Nanobody design against a DUF4258 domain-containing protein

This site posed a problem of mixed chemistry. The target, a DUF4258 domain-containing protein from the TACK group, presented a strand whose backbone was open to hydrogen bonding, with nonpolar and aromatic side chains set among acidic and basic ones. A binder had to accommodate all of these in a small space. All structures and binding effects described here were predicted by computation, and none was measured.

Target sequence: MGIKEIDFTAHAKEKLKRLMGLGVTKEKVLEIIRNPEKIVYGRYGRRIAQGLLTGELVLRIVYEENEKILVITVYPCRRERYK

Starting nanobody: QVQLVESGGGLVQAGGSLRLSCAASGRSISDFAMGWFRQAQGKEREFVATIIDSNGRTYYTNSVKGRFTISRDDATNTVYLQMNSLKPEDTAIYYCAAAGEIPRRKIREASAYDYWGQGTQVTVSS

Backbone model:
Amino acid sequence: MGIKEIDFTAHAKEKLKRLMGLGVTKEKVLEIIRNPEKIVYGRYGRRIAQGLLTGELVLRIVYEENEKILVITVYPCRRERYK
Amino acid sequence: QVQLVESGGGLVQAGGSLRLSCAASGRSISDFAMGWFRQAQGKEREFVATIIDSNGRTYYTNSVKGRFTISRDDATNTVYLQMNSLKPEDTAIYYCAAAGEIPRRKIREASAYDYWGQGTQVTVSS
Repeated sequence: MGIKEIDFTAHAKEKLKRLMGLGVTKEKVLEIIRNPEKIVYGRYGRRIAQGLLTGELVLRIVYEENEKILVITVYPCRRERYK
Repeated sequence: QVQLVESGGGLVQAGGSLRLSCAASGRSISDFAMGWFRQAQGKEREFVATIIDSNGRTYYTNSVKGRFTISRDDATNTVYLQMNSLKPEDTAIYYCAAAGEIPRRKIREASAYDYWGQGTQVTVSS
């Protein structure tokens, strides 16, 4: 099975509320984690998944991947054109 | 910095099998996308397979699908390439590679990978 349980920190839930107007929803986060345009690897299971949000914006999702996926925070940023 | 050392290469008859190992040190393989590339004499290095997350998401070049399997063992910090139904066309030096960040569109490109092993020779006789 390739599907893990996904949970959100209180901080991530607050970010979702603040970013709702940009289309940042739990469903968008799950979509990007499942099929990201880019993954940046950190240490100790920390990762950043990046996917298209709208226009020139991407959504970056900071999460930890162990037995479960825990979304730590999300934030929009400008997409690098050739990456 | 991560150091990668491949092993398990050798001479094998067509139809046979080999398992390549890539032992990593210095950093955990969980900190990277891990892949295999190969280079036949006189040719450019080409993509074989990559494993990008702990869910086992993998990518393969078409010519090896169904015959080769990439896997990882985080506890031993080792990546494997199980090669079955080997063909003379699989003869090459096989390289293990690691990427600290990986755009999906560049998974198959050697330029996306930051660290490389020295390679292990696989020779498939007809």

Residues are numbered sequentially along each chain, without an antibody numbering scheme. At the start, the binder's CDR3 loop ran beside the target strand, with binder G100, I102 and R104 paired through their backbones to target Y41, I39 and E37, respectively. CDR1 lay near target Y41, R43 and R47, and CDR2 reached target E65. Each variant was built from and compared with the reference, the best design up to that point.

1. The CDR3 swap I102T ranked far worse than the starting design. The isoleucine had shared a backbone hydrogen bond with target I39, but the threonine variant could not be placed reliably on the target. A smaller, more polar side chain may have supported the strand pairing poorly, although there were no dependable new contacts to confirm this.

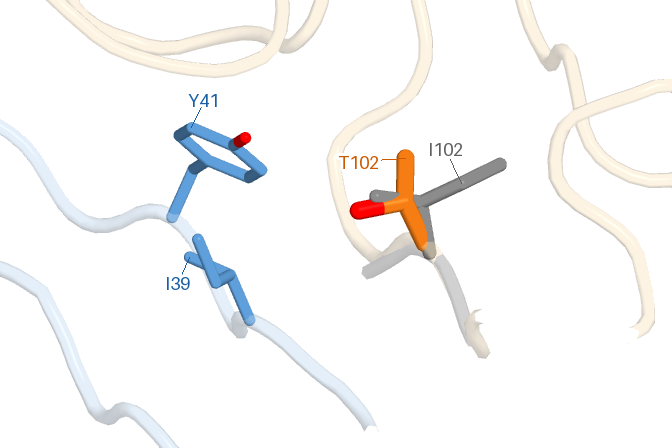
Binder swap I102T beside target I39 and Y41, with the old side chain in gray, the new one in orange and target residues in blue. The close-ups each come from a single predicted structure, whose polar contacts are dashed; the text follows the consensus of the predictions, so the two can differ.

2. R104E, further along CDR3, ranked worse. The arginine had hydrogen-bonded to target N35 and the backbone of P36, besides resting against E37. The glutamate variant had no trustworthy modelled position. Repulsion from target E37 was a plausible cause, since the swap put a negative charge where a positive one had been.

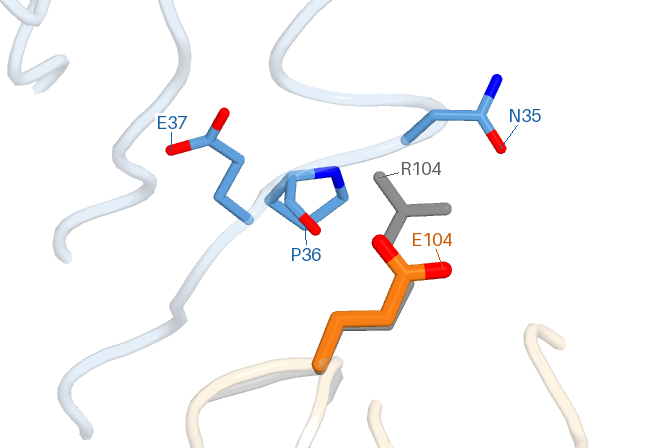
Binder swap R104E with target N35, P36 and E37.

3. With R104I, the design ranked far better and became the reference. Isoleucine gave up the arginine's hydrogen bonds to target N35 and P36, kept the backbone pairing with E37, and lay against P36 and E37. Elsewhere, binder D31 gained a salt bridge to target R43. A compact nonpolar group apparently suited the surface by the proline better than a long charged one, which is costly to remove from water.

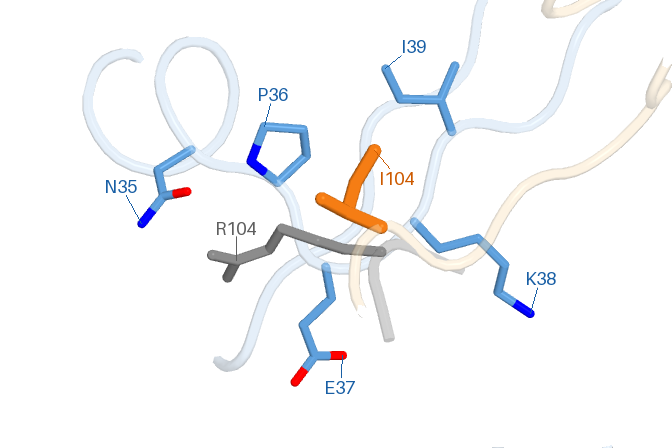
Binder swap R104I with the target stretch from N35 to I39.

4. A variant combining S30A in CDR1, D53G in CDR2, and G100Q and P103G in CDR3 ranked far worse. Binder positions 30 and 100 kept their backbone bonds, and position 103 remained at the fringe. Binder G53 gained a backbone bond to target Y41, while binder I52 lost its own bond to Y41 and its packing with target I39. The salt bridge from binder D31 also disappeared. The new glycines may have loosened the loops, but no swap was isolated.

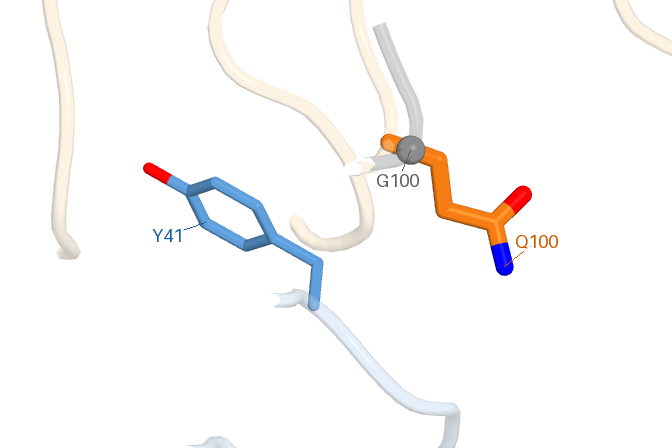
Binder swap G100Q with target Y41.

5. A33M in CDR1 ranked far worse. Both alanine and methionine sat against target Y41. Binder I104 gained contact with target I39, while binder D31 lost its salt bridge to target R43. The longer side chain probably fitted poorly in the space beside the tyrosine ring and shifted its neighbours.

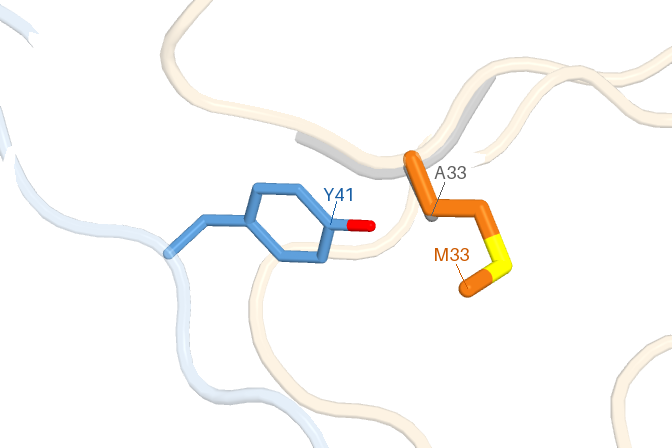
Binder swap A33M with target Y41.

6. The CDR2 swap N55F ranked better and joined R104I in the reference. Asparagine had touched and hydrogen-bonded to target K4, whereas phenylalanine settled against target E65, K68 and I69. Binder R57 also gained a bond to the backbone of target R34. The ring likely benefited from a nonpolar surface formed by the isoleucine and the carbon stems of its charged neighbours.

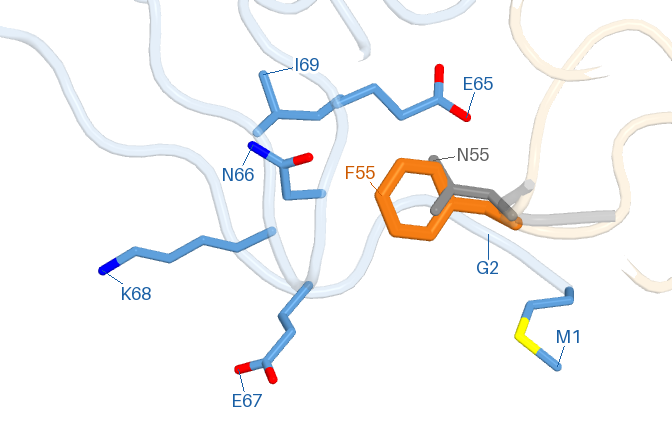
Binder swap N55F with target M1, G2 and E65 through I69.

7. D31H in CDR1 ranked worse. Aspartate had rested against target R43, while histidine only grazed the target stretch from Y41 to Y44. Binder R27 was no longer close to the like charge of target R43, but that did not rescue the variant. Losing close contact with the arginine may have been the cost.

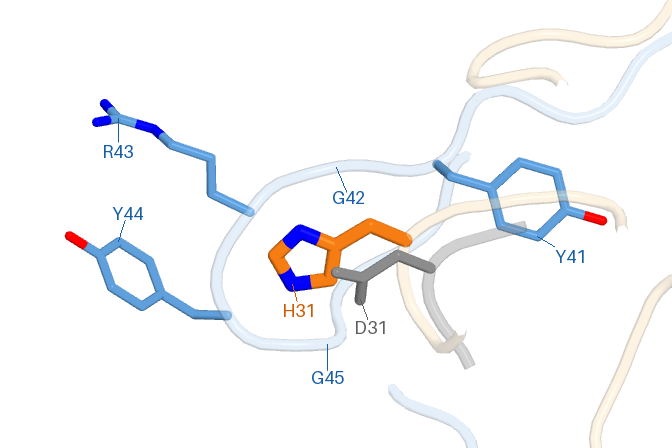
Binder swap D31H with target Y41 through G45.

8. Swapping I104T in CDR3 gave a design that ranked worse. Threonine kept the packing with target P36 and E37 and the backbone pairing, and it added contact with target I39 and a hydrogen bond to the P36 backbone. The added contacts did not explain the decline, which suggested that nonpolar bulk mattered more here than extra hydrogen bonding.

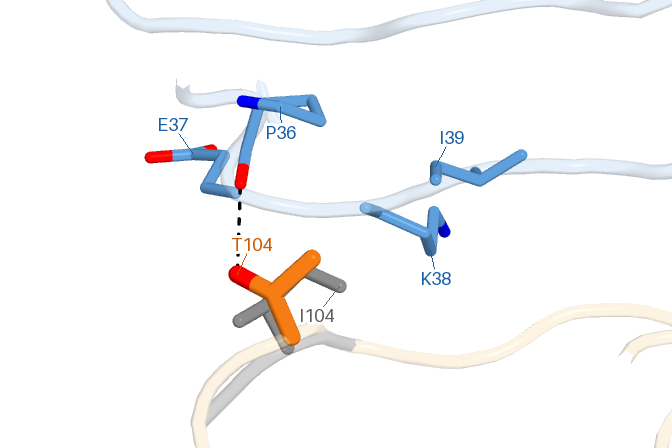
Binder swap I104T with target P36 through I39.

9. I52Y in CDR2 ranked far worse. The backbone bond to target Y41 survived, but tyrosine lost the isoleucine's packing with target I39. Nearby, binder S54 lost its backbone bond to target E65, and binder F55 parted from target K68. Gains elsewhere, including a salt bridge from binder E101 to target K83, did not compensate. The large ring seemed to have unseated CDR2.

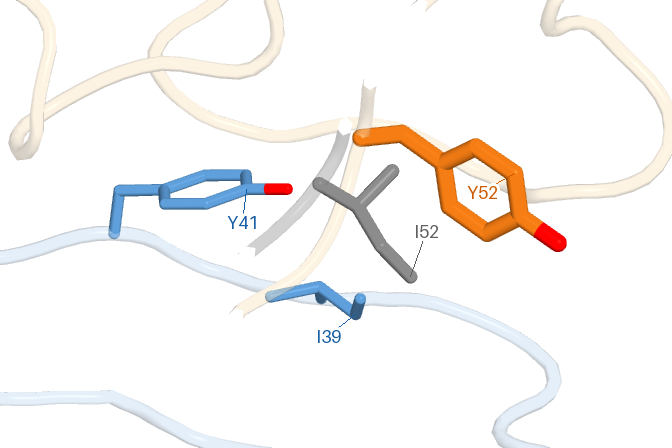
Binder swap I52Y with target I39 and Y41.

10. I102T, now made in a reference carrying R104I and N55F, ranked far worse. This time the complex could be modelled, and threonine retained the backbone bond to target I39. However, binder I52 lost its packing with target I39, as did binder F55 with target K68. The isoleucine side chain may therefore have helped to seat the neighbouring loop as well as its own.

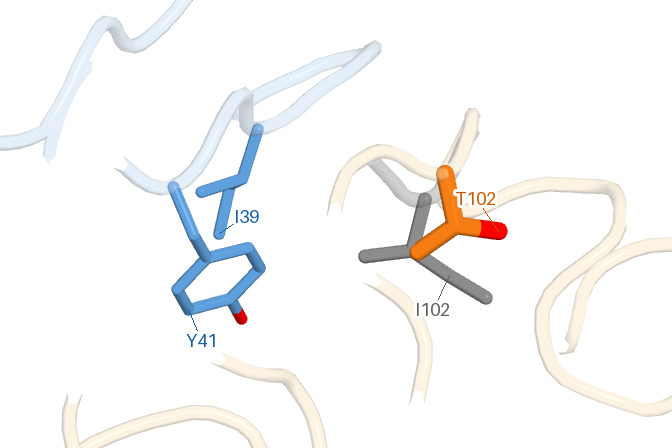
Binder swap I102T with target I39 and Y41.

11. S30T in CDR1 ranked about level with the reference and was not kept. Serine and threonine both bonded to target R47 through the binder backbone, an interaction that an extra side-chain methyl group would not be expected to disturb.

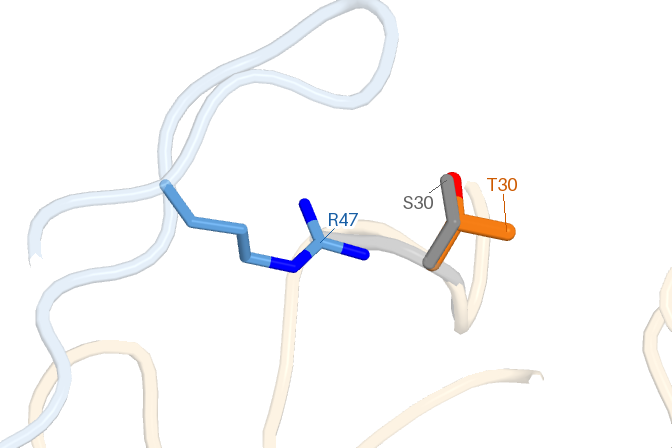
Binder swap S30T with target R47.

12. Together, R27Q and S30N in CDR1, G56S in CDR2 and E101F in CDR3 ranked far worse. Binder Q27 removed a positive charge near target R43, N30 added a bond to target R47, and S56 made no lasting contact. Binder F101 still lay against target K38 and V40 and reached K83, but could not form the glutamate's salt bridge to K38. Binder F55 also left target K68. The lost bridge was one possible cause, though the swaps could not be separated.

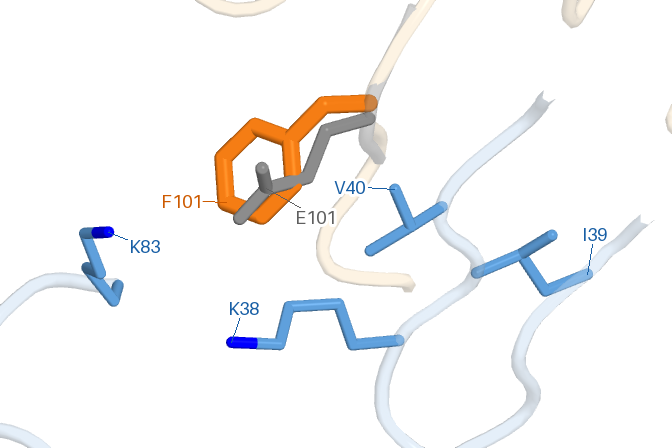
Binder swap E101F with target K38, I39, V40 and K83.

13. The variant with R27L, D31G and F32Y in CDR1 and I102V in CDR3 ranked far worse. Binder positions 27 and 31 both stopped packing against target R43, and position 32 still only brushed target Y41. Valine preserved the backbone bond to target I39. Reduced CDR1 contact or the smaller side chain at binder position 102 could have contributed, but neither was tested alone.

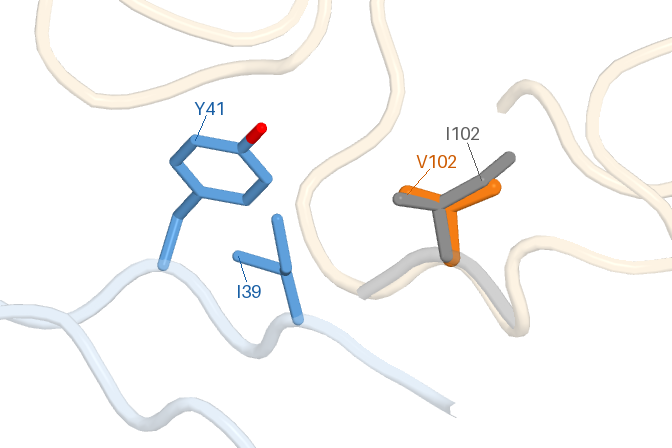
Binder swap I102V with target I39 and Y41.

14. F55Y in CDR2, combined with A99Y, G100F and P103I in CDR3, ranked far worse. In the reference, binder F55 had covered target E65, K68 and I69, binder A99 and G100 had lain by target Y41, and binder P103 had skimmed target E37 and K38. No reliable arrangement emerged for the variant, so crowding by the adjacent new rings remained only a guess.

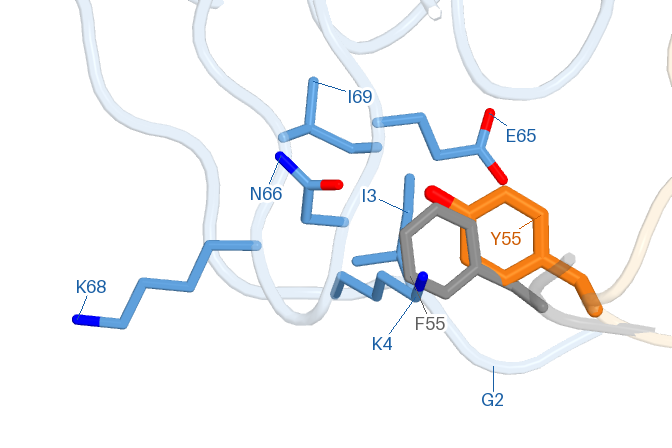
Binder swap F55Y with target residues including K4, E65, K68 and I69.

15. With I102Y in CDR3, the design ranked far worse. Its placement was too uncertain to show whether the backbone bond to target I39 survived. Taken with the threonine variants, this suggested a need for isoleucine's particular shape and nonpolar character, which neither a small polar group nor a large aromatic one supplied.

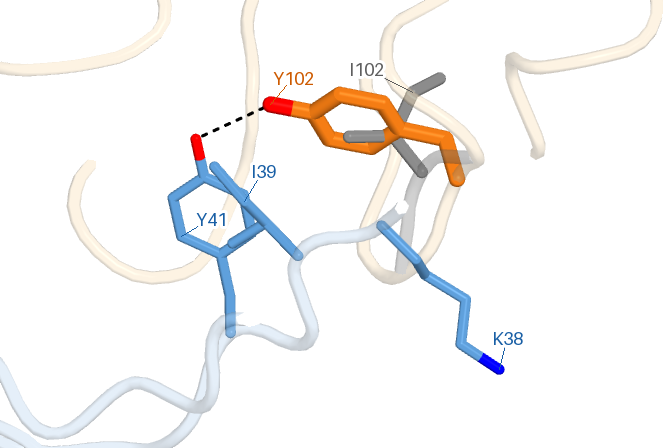
Binder swap I102Y with target K38, I39 and Y41.

16. S28T in CDR1, combined with P103I, A110P and D114N in CDR3, ranked better, and all four swaps entered the reference. Proline at binder position 103 had only skimmed target E37 and K38, whereas isoleucine packed against K38, presumably along the lysine's carbon chain. The other positions had no persistent target contact before or after. P103I was the visible change at the interface, but the others could have acted through loop shape or charge.

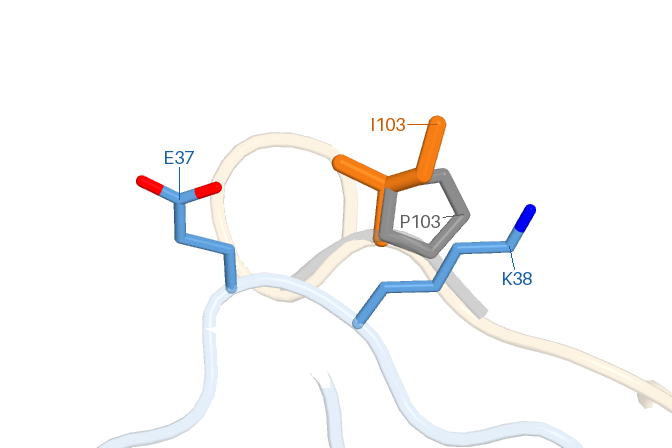
Binder swap P103I with target E37 and K38.

17. G100L in CDR3 left the ranking essentially unchanged and was not carried forward. Leucine made the same backbone bond to target Y41 as glycine and added no packing. The pairing evidently did not require glycine, a reason for caution in blaming this position for the earlier combined variants.

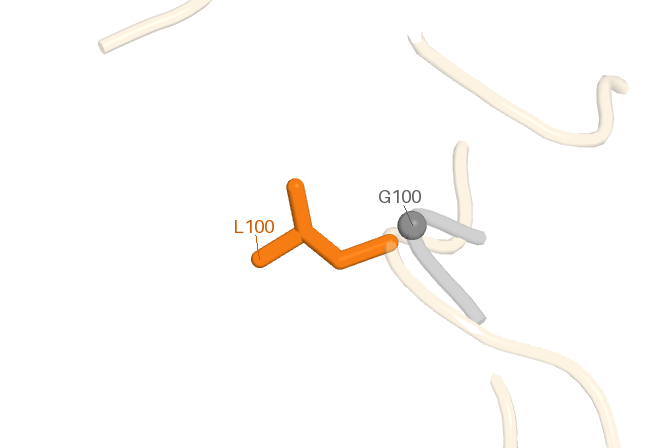
Binder swap G100L, with no target residue near enough to be drawn.

18. The CDR2 swap S54Y ranked worse. Tyrosine kept the backbone bond to target E65 but lost the serine's side-chain bond to it. The ring reached target I33, P36, I39 and Y63, with a hydrogen bond to the I33 backbone. Meanwhile, binder F55 traded its packing with target E65 and K68 for contact with I33 and a backbone bond to E65. The new contacts were apparently worth less than the arrangement they displaced.

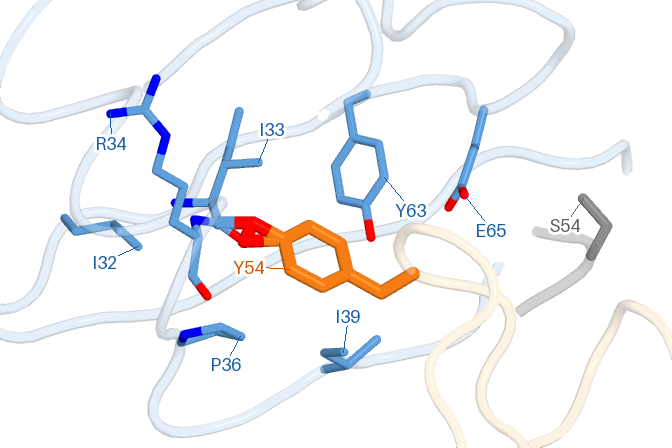
Binder swap S54Y, with the old binder laid onto the new pose, among target residues including I33, P36, I39, Y63 and E65.

19. D31V in CDR1 ranked about the same, and the reference stood. In this reference the aspartate only lightly touched target Y41 through Y44, while valine rested against R43. A negative charge thus seemed dispensable at this position, despite the salt bridge seen in an earlier design.

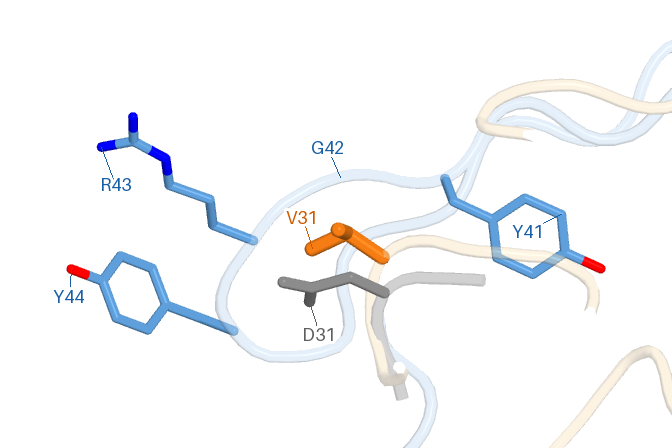
Binder swap D31V with target Y41 through Y44.

The best design overall was variant 16, which carried S28T, N55F, P103I, I104 from the swap R104I, A110P and D114N. It ranked far better than the starting nanobody, and its interface was predicted with confidence.

Final nanobody: QVQLVESGGGLVQAGGSLRLSCAASGRTISDFAMGWFRQAQGKEREFVATIIDSFGRTYYTNSVKGRFTISRDDATNTVYLQMNSLKPEDTAIYYCAAAGEIIIRKIREPSAYNYWGQGTQVTVSS

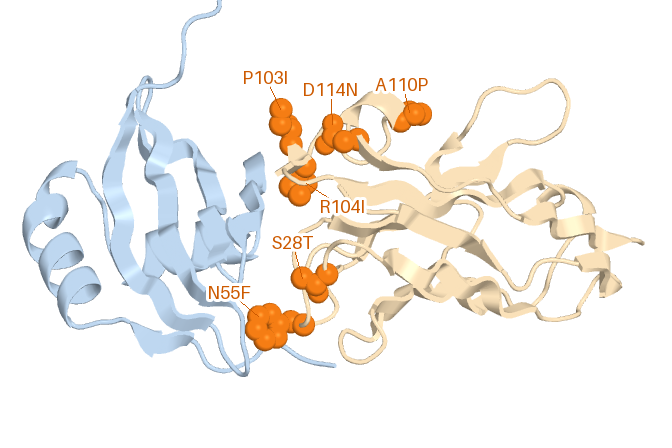
The whole final complex, with the target in pale blue, the binder in pale orange and side chains that differ from the start as orange spheres.

The predictions favored a binder whose CDR3 paired with the target strand through the backbones of positions 100, 102 and 104, opposite target Y41, I39 and E37. Side chains still mattered along that pairing. Isoleucine was preferred at binder position 102 over threonine or tyrosine, and at 104 over the charged or polar alternatives tried. Binder E101 and I103 met target K38 with a salt bridge and packing, respectively, though neither contribution was isolated.

Outside CDR3, the predictions favored a small alanine at binder position 33 against target Y41, isoleucine at 52, serine at 54 to bond with target E65, and phenylalanine at 55 across target E65, K68 and I69. Binder positions 30, 31 and 100 accepted threonine, valine and leucine, respectively, without gain, although histidine at 31 ranked worse. The changes to avoid were added bulk at 33, 52, 54 or 102 and polar groups at 102 or 104, even where the model showed new contacts in exchange.